# Tuning a nanobody against a Flavobacteriaceae biotin/lipoyl-binding protein

The target is a biotin/lipoyl-binding protein from Flavobacteriaceae.

Target sequence: MEKKGTTSTQTETKLEKGKTQSIFLPTTGNQRGFILTKWYVKPGDIVKSGDVICEIENKKITMEFETFYSGKIVNTCRLNQKLTNGTEIVKIVGI

Starting nanobody, numbered sequentially rather than by an antibody scheme: QVQLQESGGGLVQPGGSLRLSCIASGRIFRNYDMGWFRQVPGKERTFVSGITLLGRITYYVNSVKGRFTISRDRAKNTVYLQMNSLKPEDTAVYYCAALLTLTTAEYWGQGTQVTVSS

In silico complex, binder last:
Amino acid sequence: MEKKGTTSTQTETKLEKGKTQSIFLPTTGNQRGFILTKWYVKPGDIVKSGDVICEIENKKITMEFETFYSGKIVNTCRLNQKLTNGTEIVKIVGI
Amino acid sequence: QVQLQESGGGLVQPGGSLRLSCIASGRIFRNYDMGWFRQVPGKERTFVSGITLLGRITYYVNSVKGRFTISRDRAKNTVYLQMNSLKPEDTAVYYCAALLTLTTAEYWGQGTQVTVSS
């Protein structure tokens, strides 16, 4: 009897109403010089889990950010903004 | 014990596609960002693609962006690398890895050969 299925059913793809989730630039190790290069969404947009919302890149690596949660975009960093570790890229609120 | 196992490599023509799979132990899968590296004989392993633990960020070395897509299936503890529009320069042994940083790893699979040739 496998118990792992019970854990996976607790993963909610929709935020509770009014709760927020921020997406931050992850720890990049020795990679630097990331710039936000593309938005697929803007404040006010409704998104679903799995939607790609933006891209960032440096000379070597391109990162695609997708939302794990469904909700409304309430804040974004700016197009062409230079990014450092821990920069909030986007915030999503449950509806 | 083997904690990461790749499959799906093979011989393919330029422009073709392959999908690599990596089955990880549940403890590795749940505790690590996962990625793919590749190695050409006589050179060090180089980063190809990664996916964060929660799957919200995927990232790619720029030479494969738009051609390769990393994904994961939490129910199967499996990471995939879909490789489209393959080029001869993609020929390498591909390794699944449990990541320590964006481009460094703690655990490695055994490797699967990908050969892109006419």
């Amino acid at each position: 009897m496998e118990k792992k299925g019970t854990t996976s059913t607790q993963t909610e793809t929709k935020l509770e109403k009014g709760k927020t989730q921020s997406i931050f630039l992850p720890t990049t190790g020795n990679q630097r010089g990331f710039i936000l290069t593309k938005w697929y969404v803007k404040p006010g947009d409704i998104v679903k889990s799995g939607d790609v919302i933006c891209e960032i890149e440096n000379k070597k690596i391109t990162m695609e950010f997708e939302t794990f949660y469904s909700g409304k975009i309430v804040n974004t960093c700016r197009l062409n903004q230079k990014l450092t570790n821990g920069t909030e890229i986007v915030k999503i609120v449950g509806i | 014990q083997v904690q990461l196992q790749e499959s799906g490599g093979g011989l393919v023509q330029p422009g073709g596609s392959l999908r690599l799979s990596c089955i990880a132990s549940g403890r590795i899968f749940r505790n690590y960002d996962m990625g793919w590296f590749r190695q050409v004989p006589g050179k060090e392993r180089t980063f190809v693609s990664g996916i964060t633990l929660l799957g919200r960020i995927t990232y790619y070395v720029n030479s494969v962006k738009g051609r390769f897509t990393i994904s994961r299936d939490r129910a199967k503890n499996t990471v995939y690398l879909q490789m489209n529009s393959l080029k001869p320069e993609d020929t390498a042994v591909y390794y699944c890895a449990a990541l320590l940083t964006l481009t460094t790893a703690e655990y490695w699979g055994q490797g699967t050969q990908v050969t892109v040739s006419s």

Every structure and binding outcome here comes from computation, not experiment.

## 1. Mutant R56Y

Arg56, in the binder's CDR2, makes a backbone hydrogen bond with target Glu66 and rests against target Phe68. For the R56Y mutant, predicted affinity rises relative to the starting nanobody, and it becomes the working design.

Tyr56 keeps both contacts and also packs against Glu66, so the broad ring may cover this patch better. The pose shifts too, and binder Leu102 leaves target Thr28, so the effect need not be purely local.

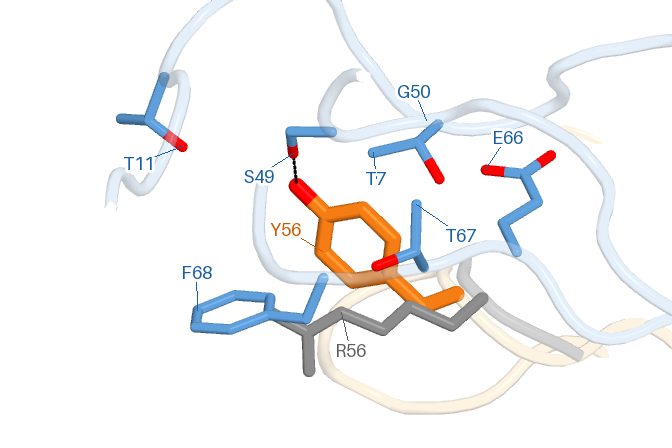
R56Y beside target Glu66 and Phe68, with the old side chain in gray, the new one in orange and target residues in blue. The close-ups each come from a single predicted structure, whose polar contacts are dashed; some don't hold up in repeat predictions, and the text doesn't count them.

## 2. Mutant Y56K

Lysine replaces the ring that lies against target Glu66 and Phe68. Following Y56K, the modelled complex shows essentially unchanged binding, and the working design keeps Tyr56.

Lys56 preserves those contacts and adds a salt bridge to Glu66, while a shift in pose brings binder Leu102 onto target Thr28 and Met63. A long, charged side chain can apparently stand in for the ring.

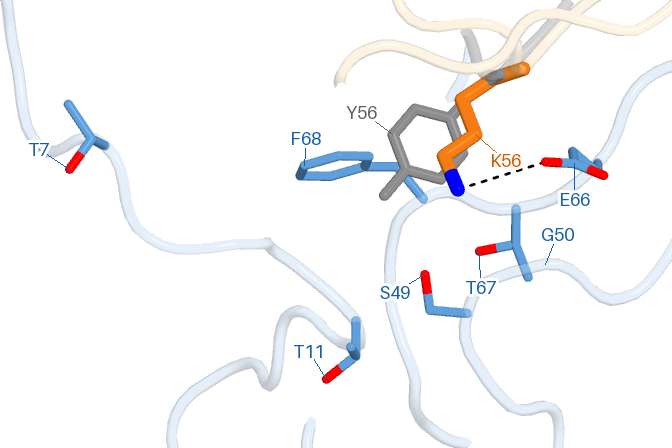
Y56K near target Glu66, Thr67 and Phe68.

## 3. Mutant T58K

Binder Thr58, in CDR2, pairs with target Glu64 through a backbone hydrogen bond. With T58K, the nanobody is predicted to end up binding better, and Lys58 joins the working design.

The backbone bond survives, and the lysine forms a salt bridge with target Glu66. Binder Lys65 loses its packing and salt bridge with Glu64, but extra positive charge beside this acidic strand seems to be worth the trade.

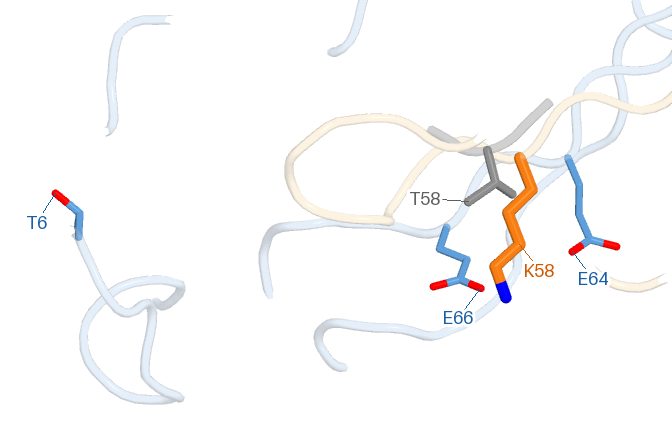
T58K with target Thr6, Glu64 and Glu66.

## 4. Mutant Y32F, L54N, Y59L, L102A

Binder Tyr32 has no stable contact, Leu54 touches target Phe68, Tyr59 covers target Ile61 and Met63, and Leu102 meets target Gln31 and Ile61. Computed binding by this mutant resembles that of the working design, which stays as it is.

Phe32 remains out of contact, Asn54 only grazes Phe68, and Leu59 keeps both partners. In a shifted pose, Ala102 makes a backbone hydrogen bond with target Thr27, and its CDR3 neighbours gain contacts on the same target loop. These gains may offset the lost packing.

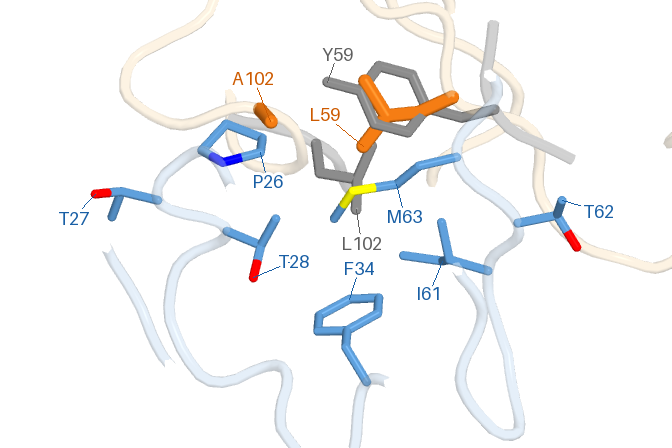
Y59L and L102A among target Thr27, Thr28, Ile61 and Met63.

## 5. Mutant T101E

Thr101, in the binder's CDR3, makes no lasting contact with the target. T101E is predicted to preserve the working design's affinity, and it is not adopted here.

Glu101 merely brushes target Gly29, while binder Leu102 trades target Ile61 for Met63. The new carboxylate finds no charged partner, which may be why little changes.

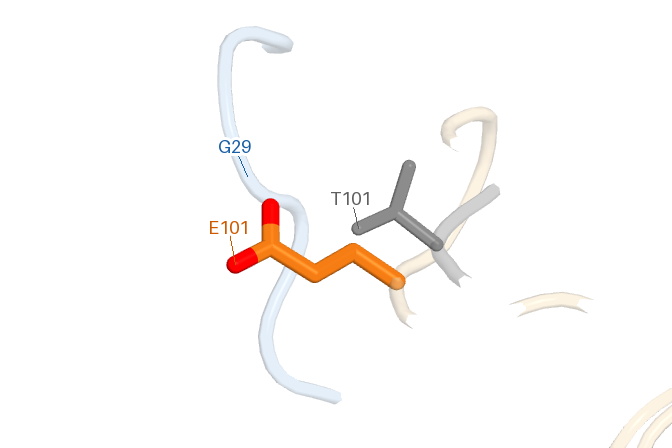
T101E near target Gly29.

## 6. Mutant K58D

This substitution reverses the charge of binder Lys58, the salt-bridge partner of target Glu66. For the K58D mutant, predicted affinity falls sharply relative to the working design, so the lysine stays.

Asp58 keeps the backbone bond to target Glu64 and gains a hydrogen bond to target Thr6. However, the salt bridge is gone, and the carboxylate sits close to both Glu64 and Glu66. Exchanging attraction for repulsion is the likely cause.

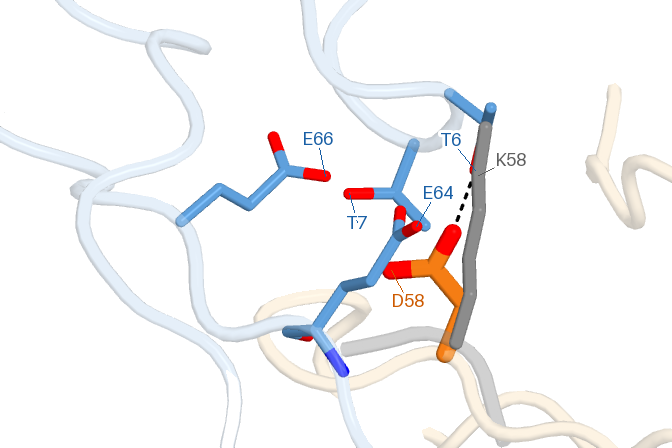
K58D beside target Thr6, Glu64 and Glu66.

## 7. Mutant L102H

Binder Leu102 lies against target Gln31 and Ile61. Following L102H, the complex shows about the same computed binding, and leucine is retained.

His102 settles on target Thr28 instead, and binder Tyr59 loses touch with Ile61. This part of CDR3 seems able to exchange one small patch of contact for another at little cost.

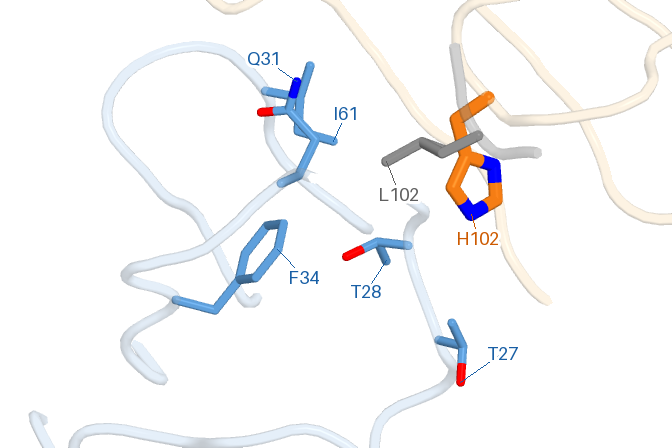
L102H with target Thr28, Gln31 and Ile61.

## 8. Mutant Y32S

Tyr32, in the binder's CDR1, has no consistent partner on the target. With Y32S, the nanobody is expected to bind about as well as before, leaving the working design unchanged.

Ser32 has no partner either, although binder Leu102 slips off target Ile61. Tolerance of so much smaller a side chain suggests that the ring contributes little to the interface.

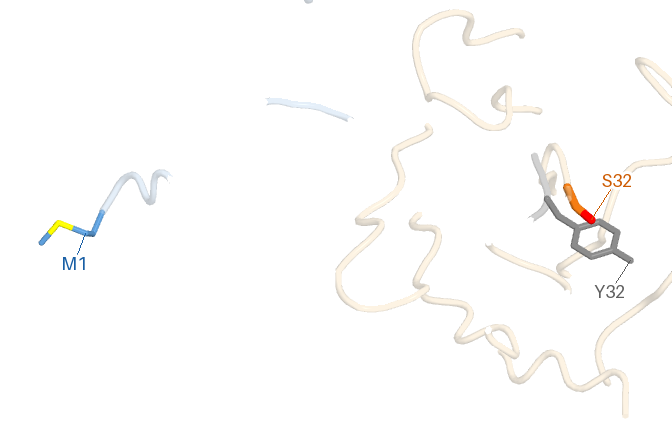
Y32S with target Met1.

## 9. Mutant R30M, Y32H, Y56G, L102Y

Binder Arg30 and Tyr32 lack stable contacts, whereas Tyr56 covers target Glu66 and Phe68, and Leu102 meets target Gln31 and Ile61. Predicted binding by this mutant trails that of the working design, and it is set aside.

Met30 and His32 stay disengaged, and Tyr102 keeps the leucine's partners. Gly56 holds the backbone bond but has no side chain to pack with. That loss, along with glycine's flexibility, is a plausible cause, though the four substitutions cannot be separated.

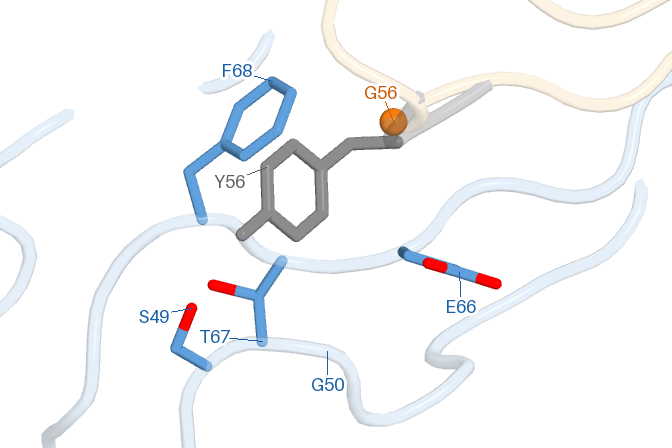
Y56G next to target Glu66, Thr67 and Phe68.

## 10. Mutant T52Y, T101E, L102M, T103M

Binder Thr52 and Thr101 have no lasting contacts. Leu102 touches target Gln31 and Ile61, while Thr103 only skims those two and target Asn30. Compared with the working design, the combination is predicted to enhance affinity, and all four substitutions are carried forward.

Tyr52 packs against target Pro26 and Met63 and hydrogen-bonds to the backbone of target Thr27. In CDR3, Glu101 rests on target Gly29, Met102 reaches target Thr28, Gln31, Phe34 and Met63, and Met103 meets target Gln31 and Ile61. The larger side chains probably fill space left open around the target loop, with flexible methionine suiting an uneven, partly nonpolar surface. No single substitution can take the credit, and T101E alone made little difference earlier.

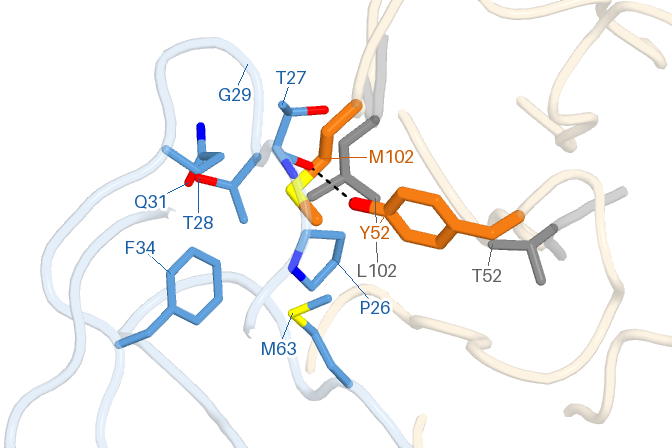
L102M and T52Y among target Pro26, Thr27, Thr28, Gln31, Phe34 and Met63.

## 11. Mutant Y56V, K58L, Y59F, E101D

Binder Tyr56 now hydrogen-bonds to target Ser49 and spreads over target Gly50, Glu66, Thr67 and Phe68. Lys58 pairs with Glu66, Tyr59 covers target Ile61 and Met63, and Glu101 touches target Gly29. For this mutant, modelled affinity falls relative to the working design, so nothing is kept.

Val56 reaches only Glu66 and Phe68, Leu58 cannot form the salt bridge, and Phe59 loses Ile61, while Asp101 stays on Gly29. Reduced packing and the missing charge pair may both contribute.

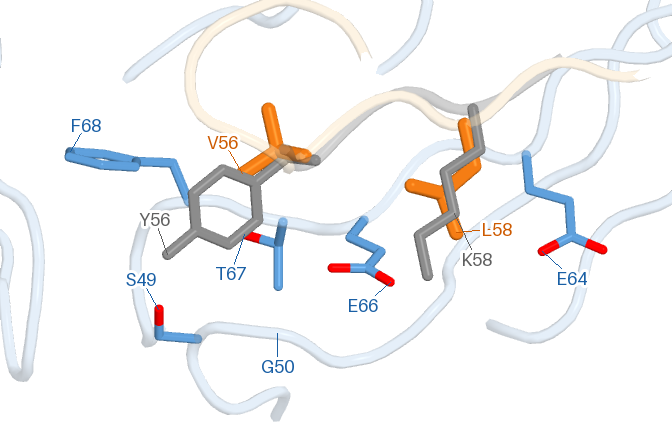
Y56V and K58L near target Glu64, Glu66 and Phe68.

## 12. Mutant Y52L, G55S, Y56M, I57T

All four positions lie in CDR2. Tyr52 engages target Pro26, Thr27 and Met63, Gly55 grazes target Glu66, Tyr56 bonds to that glutamate's backbone, and Ile57 touches target Pro26 and Phe65. Following these substitutions, the complex shows severely impaired binding in the prediction, and the working design stands.

The pose shifts, Leu52 disengages, and Met56 loses the backbone bond. Ser55 scarcely reaches target Phe68, Thr57 keeps only Phe65, and binder Met102 leaves target Phe34. The cost probably reflects several neighbouring anchors loosening together.

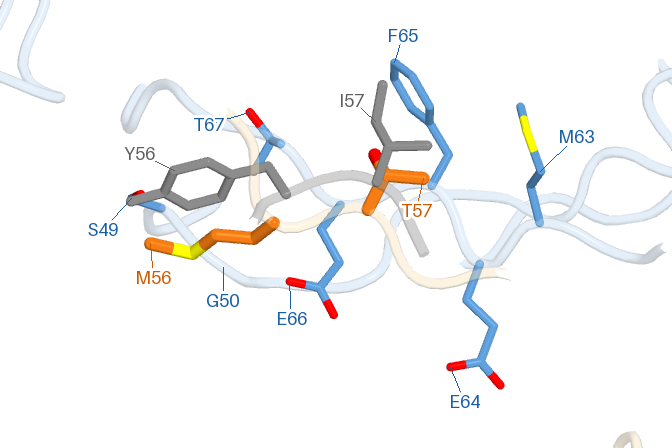
Y56M and I57T beside target Met63, Phe65 and Glu66.

## 13. Mutant Y52T, G55Y, Y56Q, E101G

Binder Tyr52 and Glu101 contact the target loop from Pro26 to Gly29. Tyr56 covers the patch around target Glu66, which Gly55 hardly reaches. With these substitutions, the nanobody is predicted to end up binding far worse, and none is retained.

Thr52 and Gly101 lose hold of the target, and Gln56 only brushes target Phe68, without its backbone bond. In the altered pose, Tyr55 packs against target Phe68 and Tyr69, but this apparently cannot repay the losses.

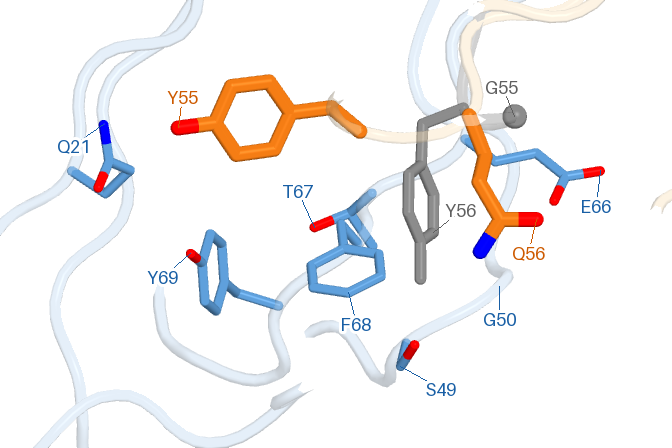
Y56Q and G55Y with target Glu66, Phe68 and Tyr69.

## 14. Mutant I57V

Binder Ile57 sits against target Pro26 and Phe65, and valine is one carbon smaller. Computed binding by the I57V mutant resembles that of the working design, which keeps isoleucine.

Val57 retains Phe65 and touches target Met63 in place of Pro26. Both side chains are nonpolar and beta-branched, so they probably suit this hydrophobic strand surface similarly.

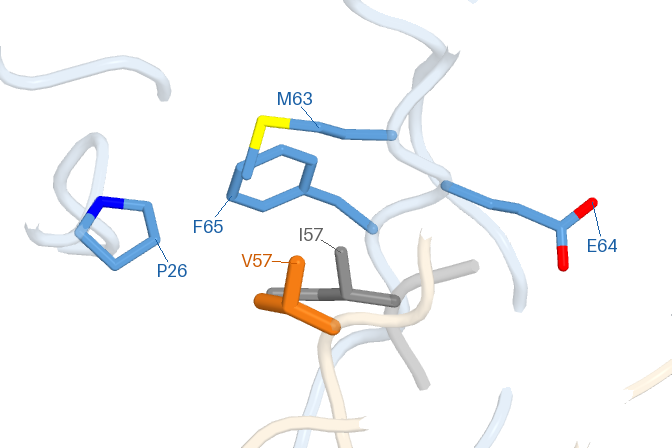
I57V among target Pro26, Met63 and Phe65.

## 15. Mutant Y56N, K58N, E101Y, M102Q

Binder Tyr56 and Lys58 both engage target Glu66, Glu101 touches target Gly29, and Met102 contacts target Thr28, Gln31, Phe34 and Met63. This set is predicted to reduce affinity greatly compared with the working design, and it is dropped.

Both new asparagines keep their backbone bonds, but binder Asn56 packs only against target Phe68, and binder Asn58 offers Glu66 a hydrogen bond instead of a salt bridge. Tyr101 disengages, Gln102 keeps only Thr28, and binder Tyr52 loses target Thr27 and Met63. Backbone pairing seems unable to make up for so much lost side-chain contact.

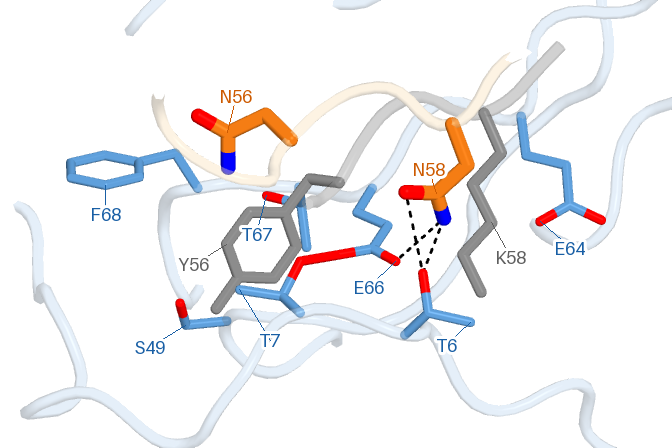
Y56N and K58N near target Glu64, Glu66 and Phe68.

## 16. Mutant Y56M

Methionine replaces binder Tyr56, which contacts target Ser49, Gly50 and Glu66 through Phe68. Following Y56M, the modelled complex shows much the same binding, and tyrosine stays.

Met56 keeps the backbone bond and the packing against Glu66 and Phe68, suggesting that the ring's other contacts are dispensable. The large drop in mutant 12, which also carries Y56M, therefore probably arises from its other substitutions or from the combination.

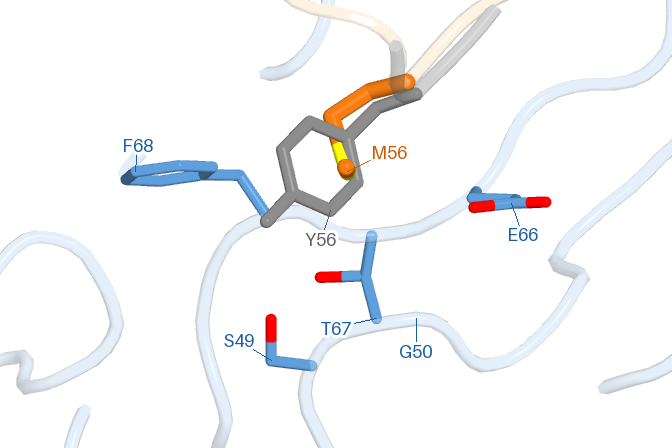
Y56M beside target Ser49, Gly50, Glu66 and Phe68.

## 17. Mutant Y32G, Y52G, Y56R, I57L

Binder Tyr32 lacks a stable partner, Tyr52 engages target Pro26, Thr27 and Met63, Tyr56 covers the patch around target Phe68, and Ile57 meets target Pro26 and Phe65. For this mutant, predicted affinity falls far below that of the working design, which is retained.

Neither glycine holds the target. Arg56 keeps target Glu66 and Phe68, Leu57 trades Phe65 for Met63, and binder Asn62 loosens its grip on target Lys60. Removal of Tyr52 again accompanies a large drop, making it a likely but unproven contributor.

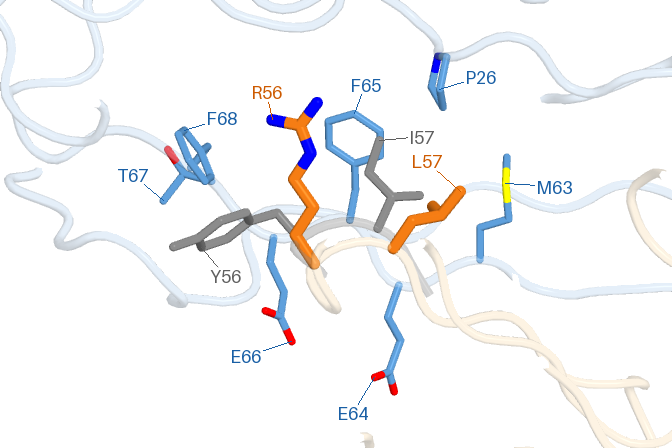
Y56R and I57L with target Pro26, Met63, Phe65, Glu66 and Phe68.

## 18. Mutant I57Y

An aromatic ring replaces binder Ile57, which rests on target Pro26 and Phe65. Following I57Y, the complex is predicted to show impaired binding, so isoleucine remains.

Tyr57 keeps both partners and adds target Met63, yet binder Tyr52 loses Pro26, Met63 and its hydrogen bond to target Thr27. The two rings appear to compete for one surface, so a gain at the substituted position can be a net loss.

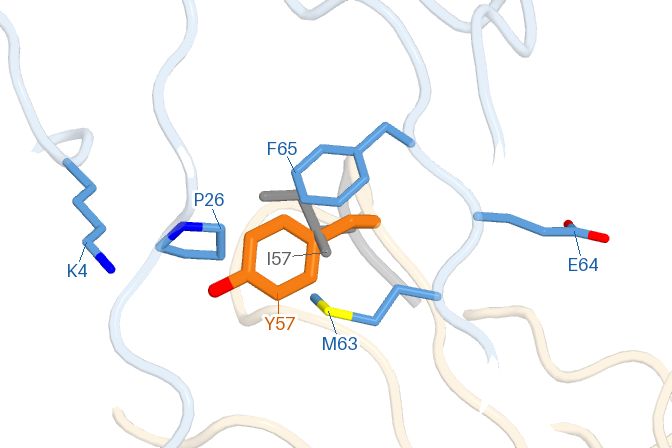
I57Y among target Pro26, Met63 and Phe65.

## The final design and what the target wants

The best design is mutant 10, which carries T52Y, R56Y, T58K, T101E, L102M and T103M. It is predicted to bind far better than the starting nanobody, and its interface is modelled with confidence.

Final sequence: QVQLQESGGGLVQPGGSLRLSCIASGRIFRNYDMGWFRQVPGKERTFVSGIYLLGYIKYYVNSVKGRFTISRDRAKNTVYLQMNSLKPEDTAVYYCAALLEMMTAEYWGQGTQVTVSS

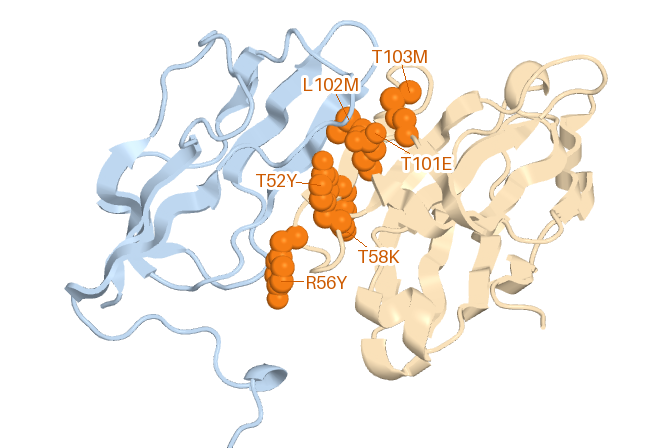
The whole final complex, with the target in pale blue, the binder in pale orange and side chains that differ from the start as orange spheres.

The predictions favor a binder that pairs its backbone with the target's strand, through binder positions 56, 58 and 60 opposite target Glu66, Glu64 and Thr62. Framework residues support this arrangement, although none was varied. Phe47 rests on target Ile61, Asn62 hydrogen-bonds to the turn around target Lys60, and Lys65 forms a salt bridge with target Glu55.

Position 58 favors a positive charge facing the target's glutamates. Position 56 favors a side chain that packs against target Glu66 and Phe68, with tyrosine, lysine and methionine performing comparably. Position 57 suits a compact, nonpolar isoleucine or valine. Tyr52, Met102 and Met103, introduced together with Glu101, extend the interface over the target's Pro26 to Gln31 loop and nearby Phe34, Ile61 and Met63. Binder positions 32 and 101 appear to matter little on their own.

The predictions argue against an acidic residue at 58 and a bulky ring at 57 beside Tyr52. Less directly, since the evidence comes from combined substitutions, they also disfavor removing Tyr52 or stripping position 56 of its packing or backbone bond.